The target was FK506-binding protein from Neisseria meningitidis serogroup C.

Target sequence: MGSLIIEDLQESFGKEAVKGKEITVHYTGWLEDGTKFDSSLDRRQPLTITLGVGQVIKGWDEGFGGMKEGGKRKLTIPSEMGYGAHGAGGVIPPHATLIFEVELLKVYE

Starting minibinder sequence: MRRRFRKFSSGMGLINLAGLLDTIFRRLYPNLDIEFYVEFEEDEDGEVIPERARMFLRVDDEEFEIEVDYGEATIEEIIERAKRLVEER

Predicted starting complex, target first:
């Protein structure tokens, strides 16, 4: 079993992302071998979610907590907090560790 | 009409899956305007019910619901259902 690793890449001052708040983010996700499997930047469309309520993988729900607007983080997500033993349609292999870089663009009230 | 959603399994992250599907399907069907999105139901207090989510696929100006059978369907089966919707429309 692995653990979630959170690395703040950019300090910021602003509204804090807490459970129950809507937030808008940009993200890019890679496998450990460097394969990019998804990015909101490639679509030029940020993503809005409600944090901490199960809309996203567990590694995100836990990994964005405490982040502030303008912040950037690197999340290393063990498979148990991502797509688990099954993976995702051959895009995410079984038992894959996921690496995300995320930027918190907006926290809504 | 369509099968109702089943119990939401831990770790699936349906919004994250929709992003993966967007990436995959834009590559598979570059001449179509494709968008995946998810709607979650809320309880009486306005809290998201993660087990009650619906995934939708818009292809150009048509919209389809994708059945997501949490706990019984694999992500591969969800992908195949989405492919059929695109190809059989």
């Amino acid at each position: 079993m692995g653990s979630l690793i959170i690395e703040d890449l950019q300090e910021s001052f602003g509204k804090e992302a807490v459970k129950g708040k809507e937030i808008t983010v940009h993200y890019t996700g890679w496998l450990e071998d460097g394969t990019k499997f998804d990015s909101s930047l490639d679509r030029r469309q940020p993503l809005t979610i409600t944090l901490g309520v199960g809309q996203v993988i567990k590694g995100w729900d836990e990994g964005f907590g405490g982040m502030k607007e303008g912040g950037k983080r690197k999340l290393t997500i063990p498979s148990e907090m991502g797509y688990g033993a099954h993976g995702a349609g051959g895009v995410i292999p079984p038992h894959a560790t996921l690496i995300f870089e995320v930027e918190l663009l907006k926290v809504y009230e | 009409m369509r099968r109702r959603f089943r119990k939401f399994s831990s770790g699936m992250g349906l919004i994250n899956l929709a992003g993966l599907l967007d990436t995959i399907f834009r590559r598979l069907y570059p001449n179509l305007d494709i968008e995946f999105y998810v709607e979650f139901e809320e309880d009486e207090d306005g809290e998201v019910i993660p087990e009650r989510a619906r995934m939708f696929l818009r292809v150009d100006d048509e919209e389809f619901e994708i059945e997501v059978d949490y706990g019984e369907a694999t992500i591969e089966e969800i992908i195949e259902r989405a492919k059929r919707l695109v190809e059989e429309r």

Every gain, loss and tie described here, like every structure, was computed rather than measured.

Here was the call for the first mutant, G13L with I15Q and E76T: predicted binding was far down. The binder's Ile15 had nestled against the target's Leu47, Ile49, Gln55 and Val56, its Gly13 had grazed Gln55 through Ile57, and its Glu76 had touched Gly89. The mutant could not be placed reliably on the target. Crowding at position 13 and polarity at 15 were both plausible causes.

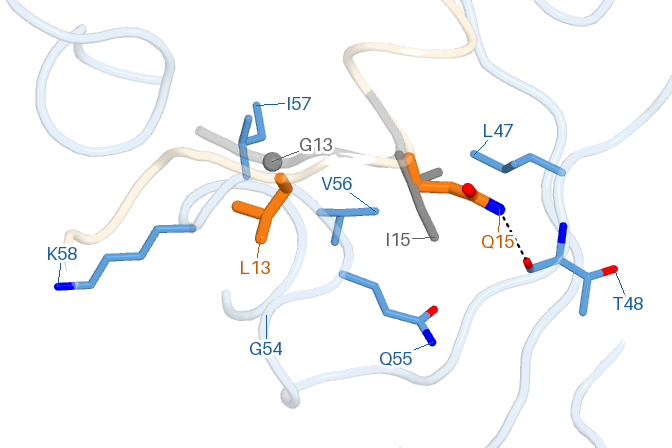
I15Q and G13L near target Leu47, Gln55, Val56 and Ile57, with old side chains gray, new ones orange and target residues blue. Each close-up shows one of several predicted models, with close polar atoms joined by dashes; some don't hold up in repeat predictions, and the text doesn't count them.

What G19L with T23I did, basically, was boost predicted binding. Both substitutions lay in the binder's first helix. Where glycine had hardly reached the target, Leu19 rested against its Tyr27 and Leu47, while Ile23 traded a hydrogen bond to target Asp38 for packing against it. Burying more nonpolar surface probably helped. This mutant became the parent sequence, the base for further substitutions.

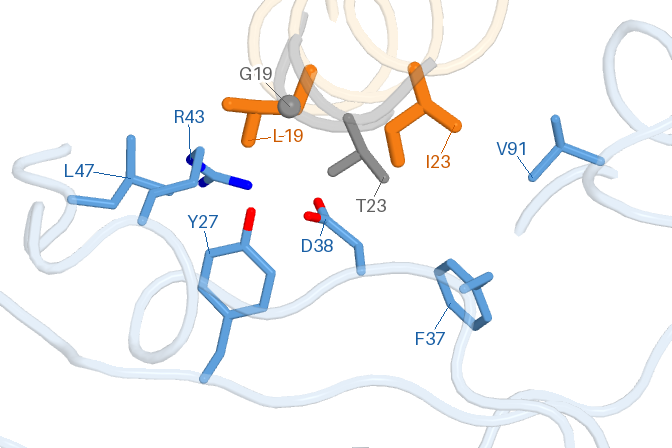
G19L and T23I beside target Tyr27, Asp38, Arg43 and Leu47.

Relative to that parent sequence, the mutant with K7N, N16T and D22E was predicted to bind better. In the first helix, Thr16 kept asparagine's hydrogen bond to the backbone of target Ile57, reached Trp60, and bonded through its own backbone to Tyr83. Glu22, a carbon longer than aspartate, formed a salt bridge with target Arg43. Loop position 7 stayed disengaged, so the helix substitutions seemed the likelier contributors. All three were carried forward.

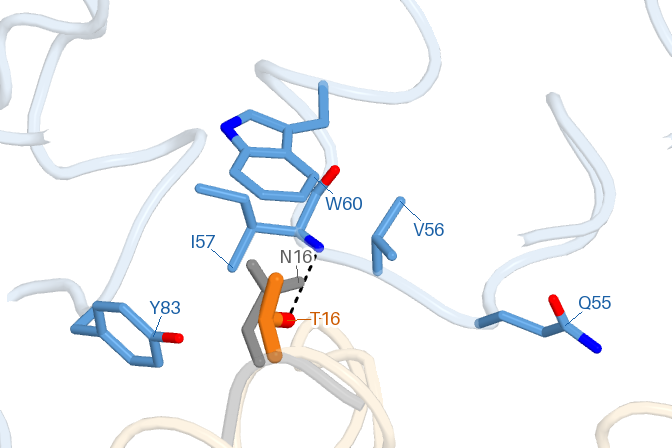
N16T among target Val56, Ile57, Trp60 and Tyr83.

The predicted affinity class for L19N with I75V was essentially unaltered. Asn19 gave up leucine's packing on target Tyr27 and Leu47, but hydrogen-bonded to Tyr27 and leaned on Arg43, apparently a fair exchange. In the second helix, the smaller Val75 kept target Ala88 and lost Tyr83. The parent sequence stayed.

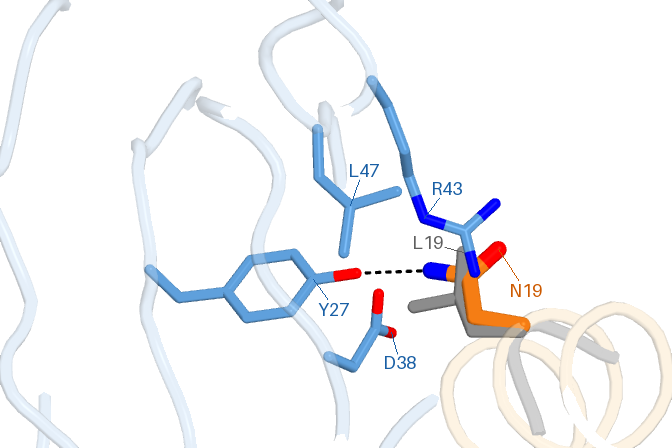
L19N beside target Tyr27, Arg43 and Leu47.

On the matter of I23K with F40H, modelled binding suffered. Lys23 lay against target Phe37 and Asp38, but formed no salt bridge and lost isoleucine's contact with Val91. His40, on the binder's first strand, kept touching target Gln55 and added a hydrogen bond to it. Lost nonpolar contact, there and elsewhere along the first helix, may have outweighed that bond.

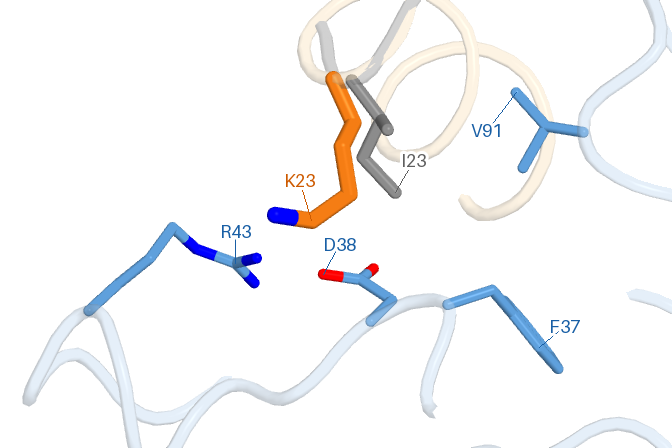
I23K near target Phe37, Asp38 and Val91.

So here was the deal with the L19N, D45N and V68L mutant: it was predicted to bind about the same. Asn19 again swapped leucine's packing for a hydrogen bond to target Tyr27. Binder loop positions 45 and 68 had no lasting contact with the target before or after. None of these was kept.

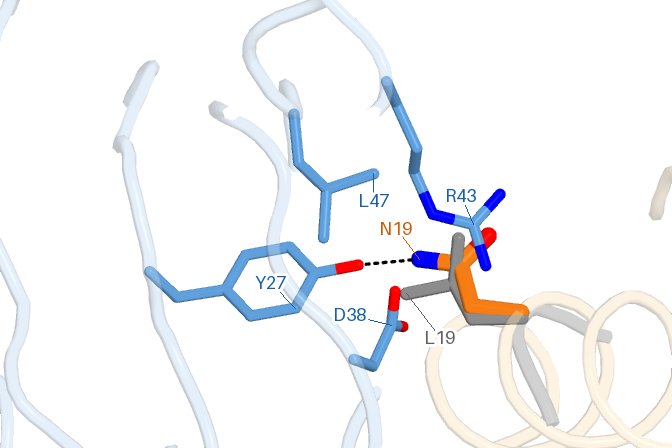
L19N with target Tyr27, Asp38, Arg43 and Leu47.

The call for F40T with I79N was that computed binding stayed flat. Thr40 only brushed target Gln55, where phenylalanine had packed, and Asn79 in the second helix lost a marginal touch on target Gly89. Meanwhile the binder's Phe8 picked up target Val53 and Gly54. Either the ring at 40 mattered little or those contacts compensated, and the parent sequence stood.

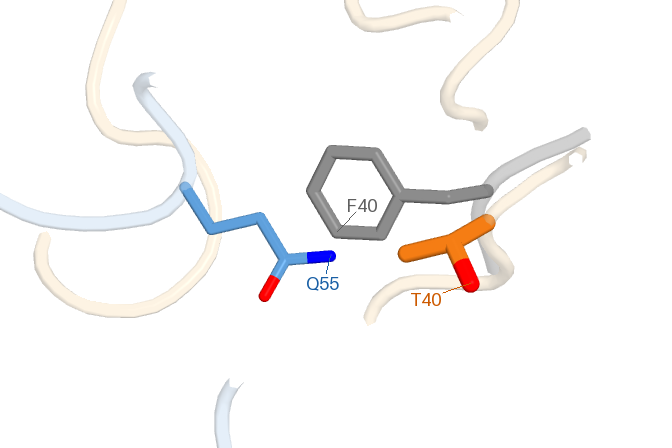
F40T next to target Gln55.

What E22Q with F40L did was reduce predicted binding. The binder's neutral Gln22 could not keep the salt bridge to target Arg43, and Leu40 scarcely reached target Gln55. Since the previous mutant had lost the ring at 40 without evident cost, the missing charge was the stronger suspect, though it was not tested alone.

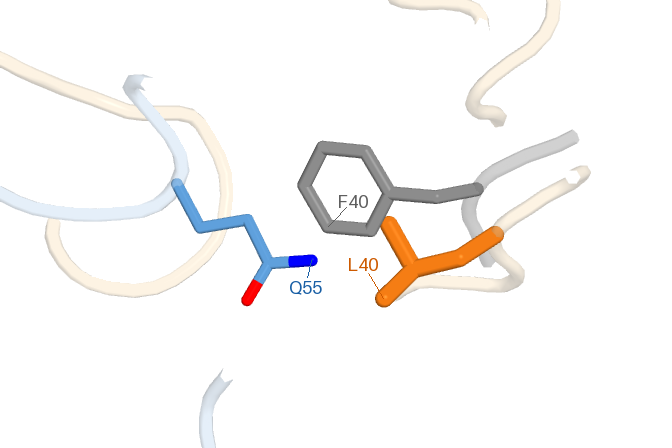
F40L next to target Gln55.

Compared with the parent sequence, T16Q with I24N and P50Y was expected to bind far worse. Gln16 kept most of threonine's contacts but lost the backbone bond to target Tyr83. Asn24 put a polar group beside target Val91 and bonded to the Gly89 backbone, while Tyr50, in a loop, spread from target Val53 to Thr50 and Gln55. However, the binder's Ile15 came away from target Leu47 and Val56, suggesting that the helix sat less well despite the new contacts.

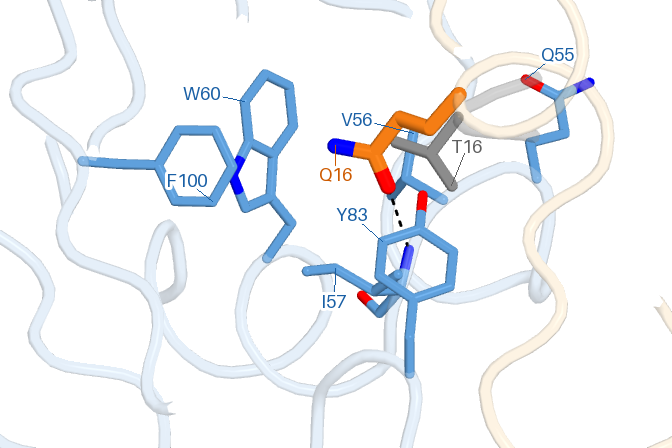
T16Q among target Val56, Ile57, Trp60, Tyr83 and Phe100.

For T16N, E22D, F40Y and F64Y together, the predicted affinity was slightly compromised. The first two restored starting residues, giving up the contact with target Trp60 and the salt bridge to Arg43, and either loss could have explained the dip. Tyr40 lay against target Gln55 as phenylalanine had, and position 64, on the third strand, stayed out of the interface.

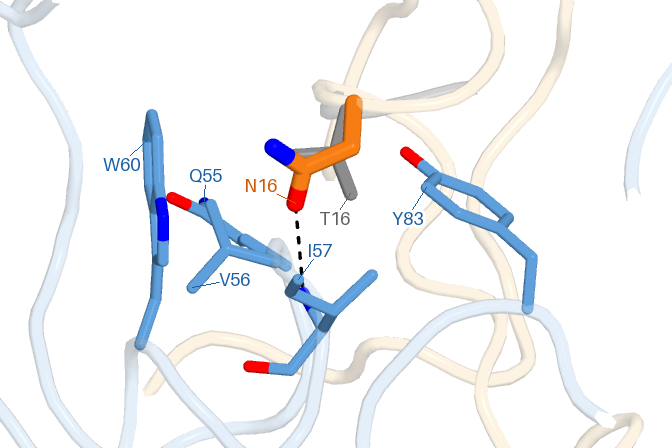
T16N among target Val56, Ile57, Trp60 and Tyr83.

As for F8P with T16P and L19N, modelled binding suffered badly. No dependable arrangement of the complex emerged, leaving no new contacts to inspect. The binder's Phe8 had touched target Gly84, and Asn19 had been tolerated before. Suspicion fell mainly on Pro16, since proline can distort a helix and has neither a backbone amide hydrogen nor threonine's hydroxyl.

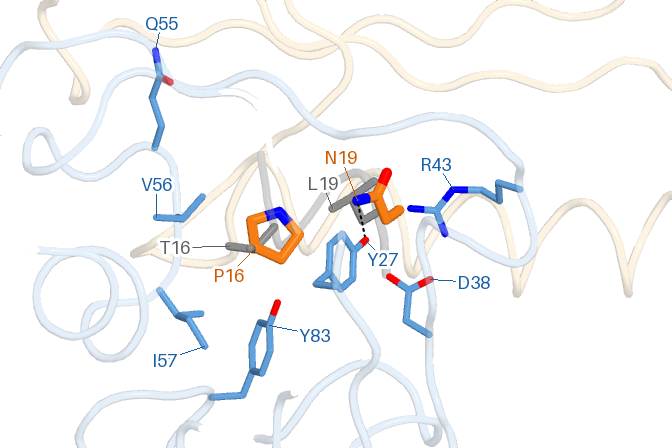
T16P and L19N near target Tyr27, Arg43, Ile57 and Tyr83.

The deal with the I23Y and R27W mutant was that its predicted binding was worse. Tyr23 kept target Val91 but exchanged Asp38 for Phe37. A helical turn along, Trp27 found no steady partner where arginine had skimmed Val91, and the binder's Ile24 lost target Gly89. The large rings may have fitted this stretch poorly.

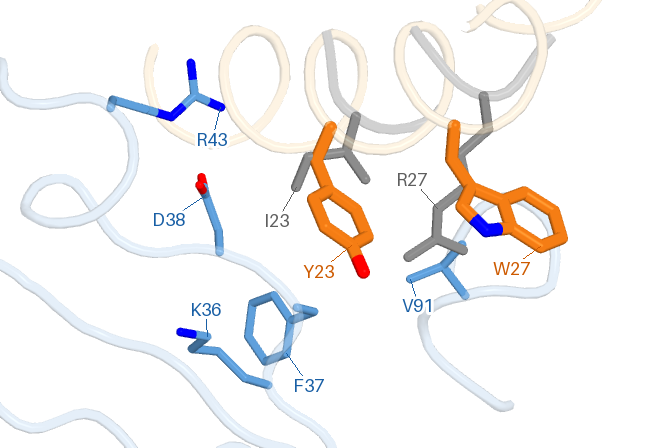
I23Y and R27W near target Phe37, Asp38 and Val91.

Here was the call for L19N with V68L: predicted binding was flat. Asn19 once more bonded to target Tyr27 and rested on Arg43 while letting go of Leu47, and Leu68 stayed clear of the target. This partly polar patch seemed to accept an amide about as readily as leucine. The parent sequence was retained.

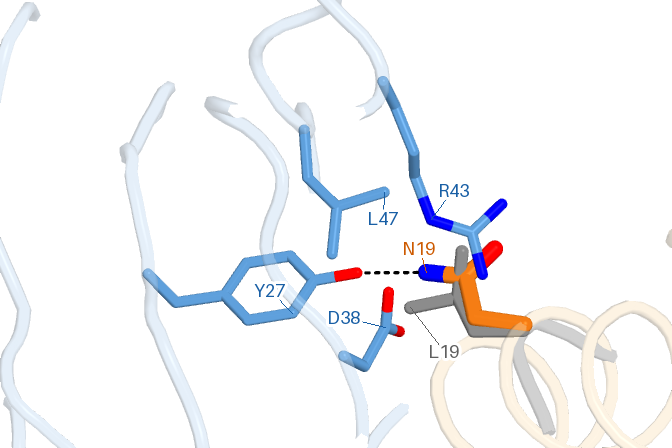
L19N among target Tyr27, Arg43 and Leu47.

What G13M with V48N did, basically, was cut predicted binding sharply. Met13 added packing against target Val56, Ile57 and Tyr83 and a backbone bond to Gly54, but the binder's Thr16 stopped packing against Ile57. In another loop, Asn48 lost valine's snug fit on target Thr50 and Val53. Methionine may have crowded the start of the helix, although the loss at 48 could also have been responsible.

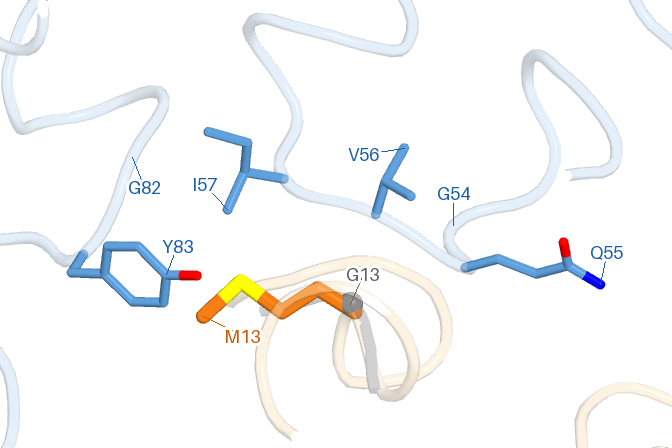
G13M beside target Gly54, Val56, Ile57 and Tyr83.

Relative to the parent sequence, T16M with L19I was predicted to bind far worse. Met16 reached deeper, to target Phe100, but lost the hydrogen bonds to Ile57 and Tyr83. Ile19 held target Leu47 and lost Tyr27. Filling the pocket further apparently could not make up for these losses.

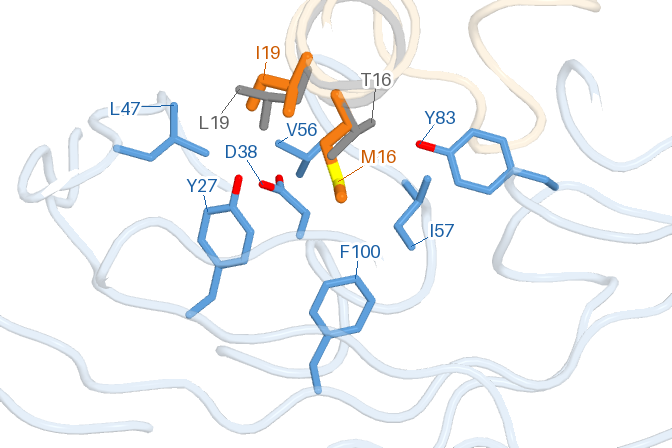
T16M and L19I near target Tyr27, Leu47, Ile57 and Phe100.

The computed affinity class for F8K, G11D, M12W and L19N was compromised. In the loop before the first helix, Lys8 lost target Gly84 and Asp11 made no lasting contact, while Trp12 newly engaged target Tyr83, Ala88 and the Ile57 backbone. Asn19 made its usual bond to target Tyr27. The contacts did not readily explain the decline.

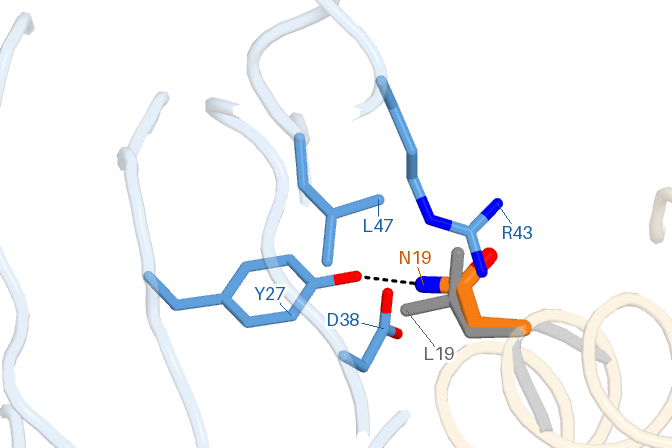
L19N near target Tyr27, Asp38 and Arg43.

On the matter of T16N with L19K, predicted binding was about unaffected. Asn16 lost target Trp60 and Tyr83 but kept the hydrogen bond to the Ile57 backbone. Lys19 gave up leucine's packing and brought a positive charge close to target Arg43. Those contacts looked unfavorable and did not account for the tie, which left the parent sequence in place.

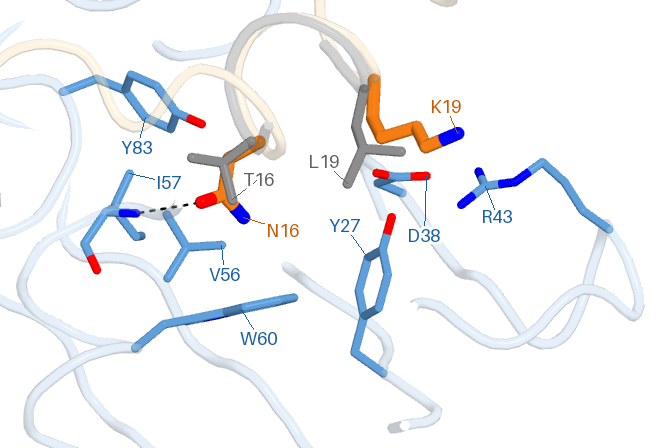
T16N and L19K near target Tyr27, Arg43, Ile57 and Trp60.

So here was the deal with the L19N, E42R, E51D and E88S mutant: it was predicted to bind slightly better. At binder loop position 42, glutamate had found no partner, whereas arginine formed a salt bridge with the target's Glu22. Asn19 again bonded to target Tyr27, and binder positions 51 and 88 remained out of contact. Because earlier L19N mutants had shown no gain, the salt bridge was the likeliest reason. All four substitutions were kept.

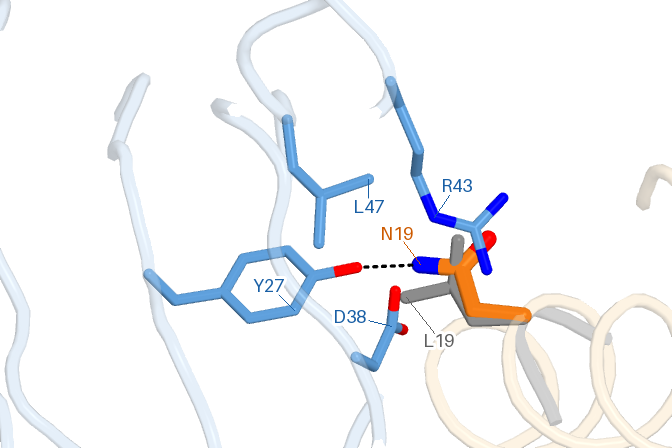
L19N alongside target Tyr27, Asp38, Arg43 and Leu47.

That mutant was the best overall, and was predicted to bind far better than the start. It carried K7N, N16T, G19N, D22E, T23I, E42R, E51D and E88S.

Final sequence: MRRRFRNFSSGMGLITLANLLEIIFRRLYPNLDIEFYVEFERDEDGEVIPDRARMFLRVDDEEFEIEVDYGEATIEEIIERAKRLVESR

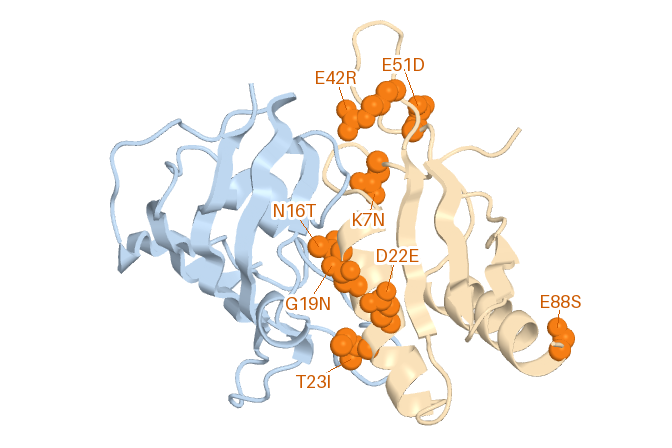
The whole final complex, with the target pale blue, the binder pale orange and side chains that differ from the start as orange spheres.

So what did this target want? Substitutions always came in groups, so each preference was an inference. The predictions favored an interface carried by the binder's first helix, with nonpolar Ile15 against target Leu47 and Ile49, and aliphatic Leu20, Ile23 and Ile24 around target Val91. At binder position 16 they favored a compact side chain that hydrogen-bonded to the backbone of target Ile57, namely threonine, with asparagine close. Position 19 was permissive, accepting leucine, asparagine and even lysine. Opposite charges also appeared to help, with binder Glu22 facing target Arg43 and, more tentatively, binder Arg42 facing target Glu22.

The predictions went against mutants with bulk at binder Gly13, a long side chain or proline at 16, lysine or tyrosine at 23, or polar residues at 15, 24 or 48. Extra contacts alone were a poor guide, since several mutants gained them and were still predicted to bind worse.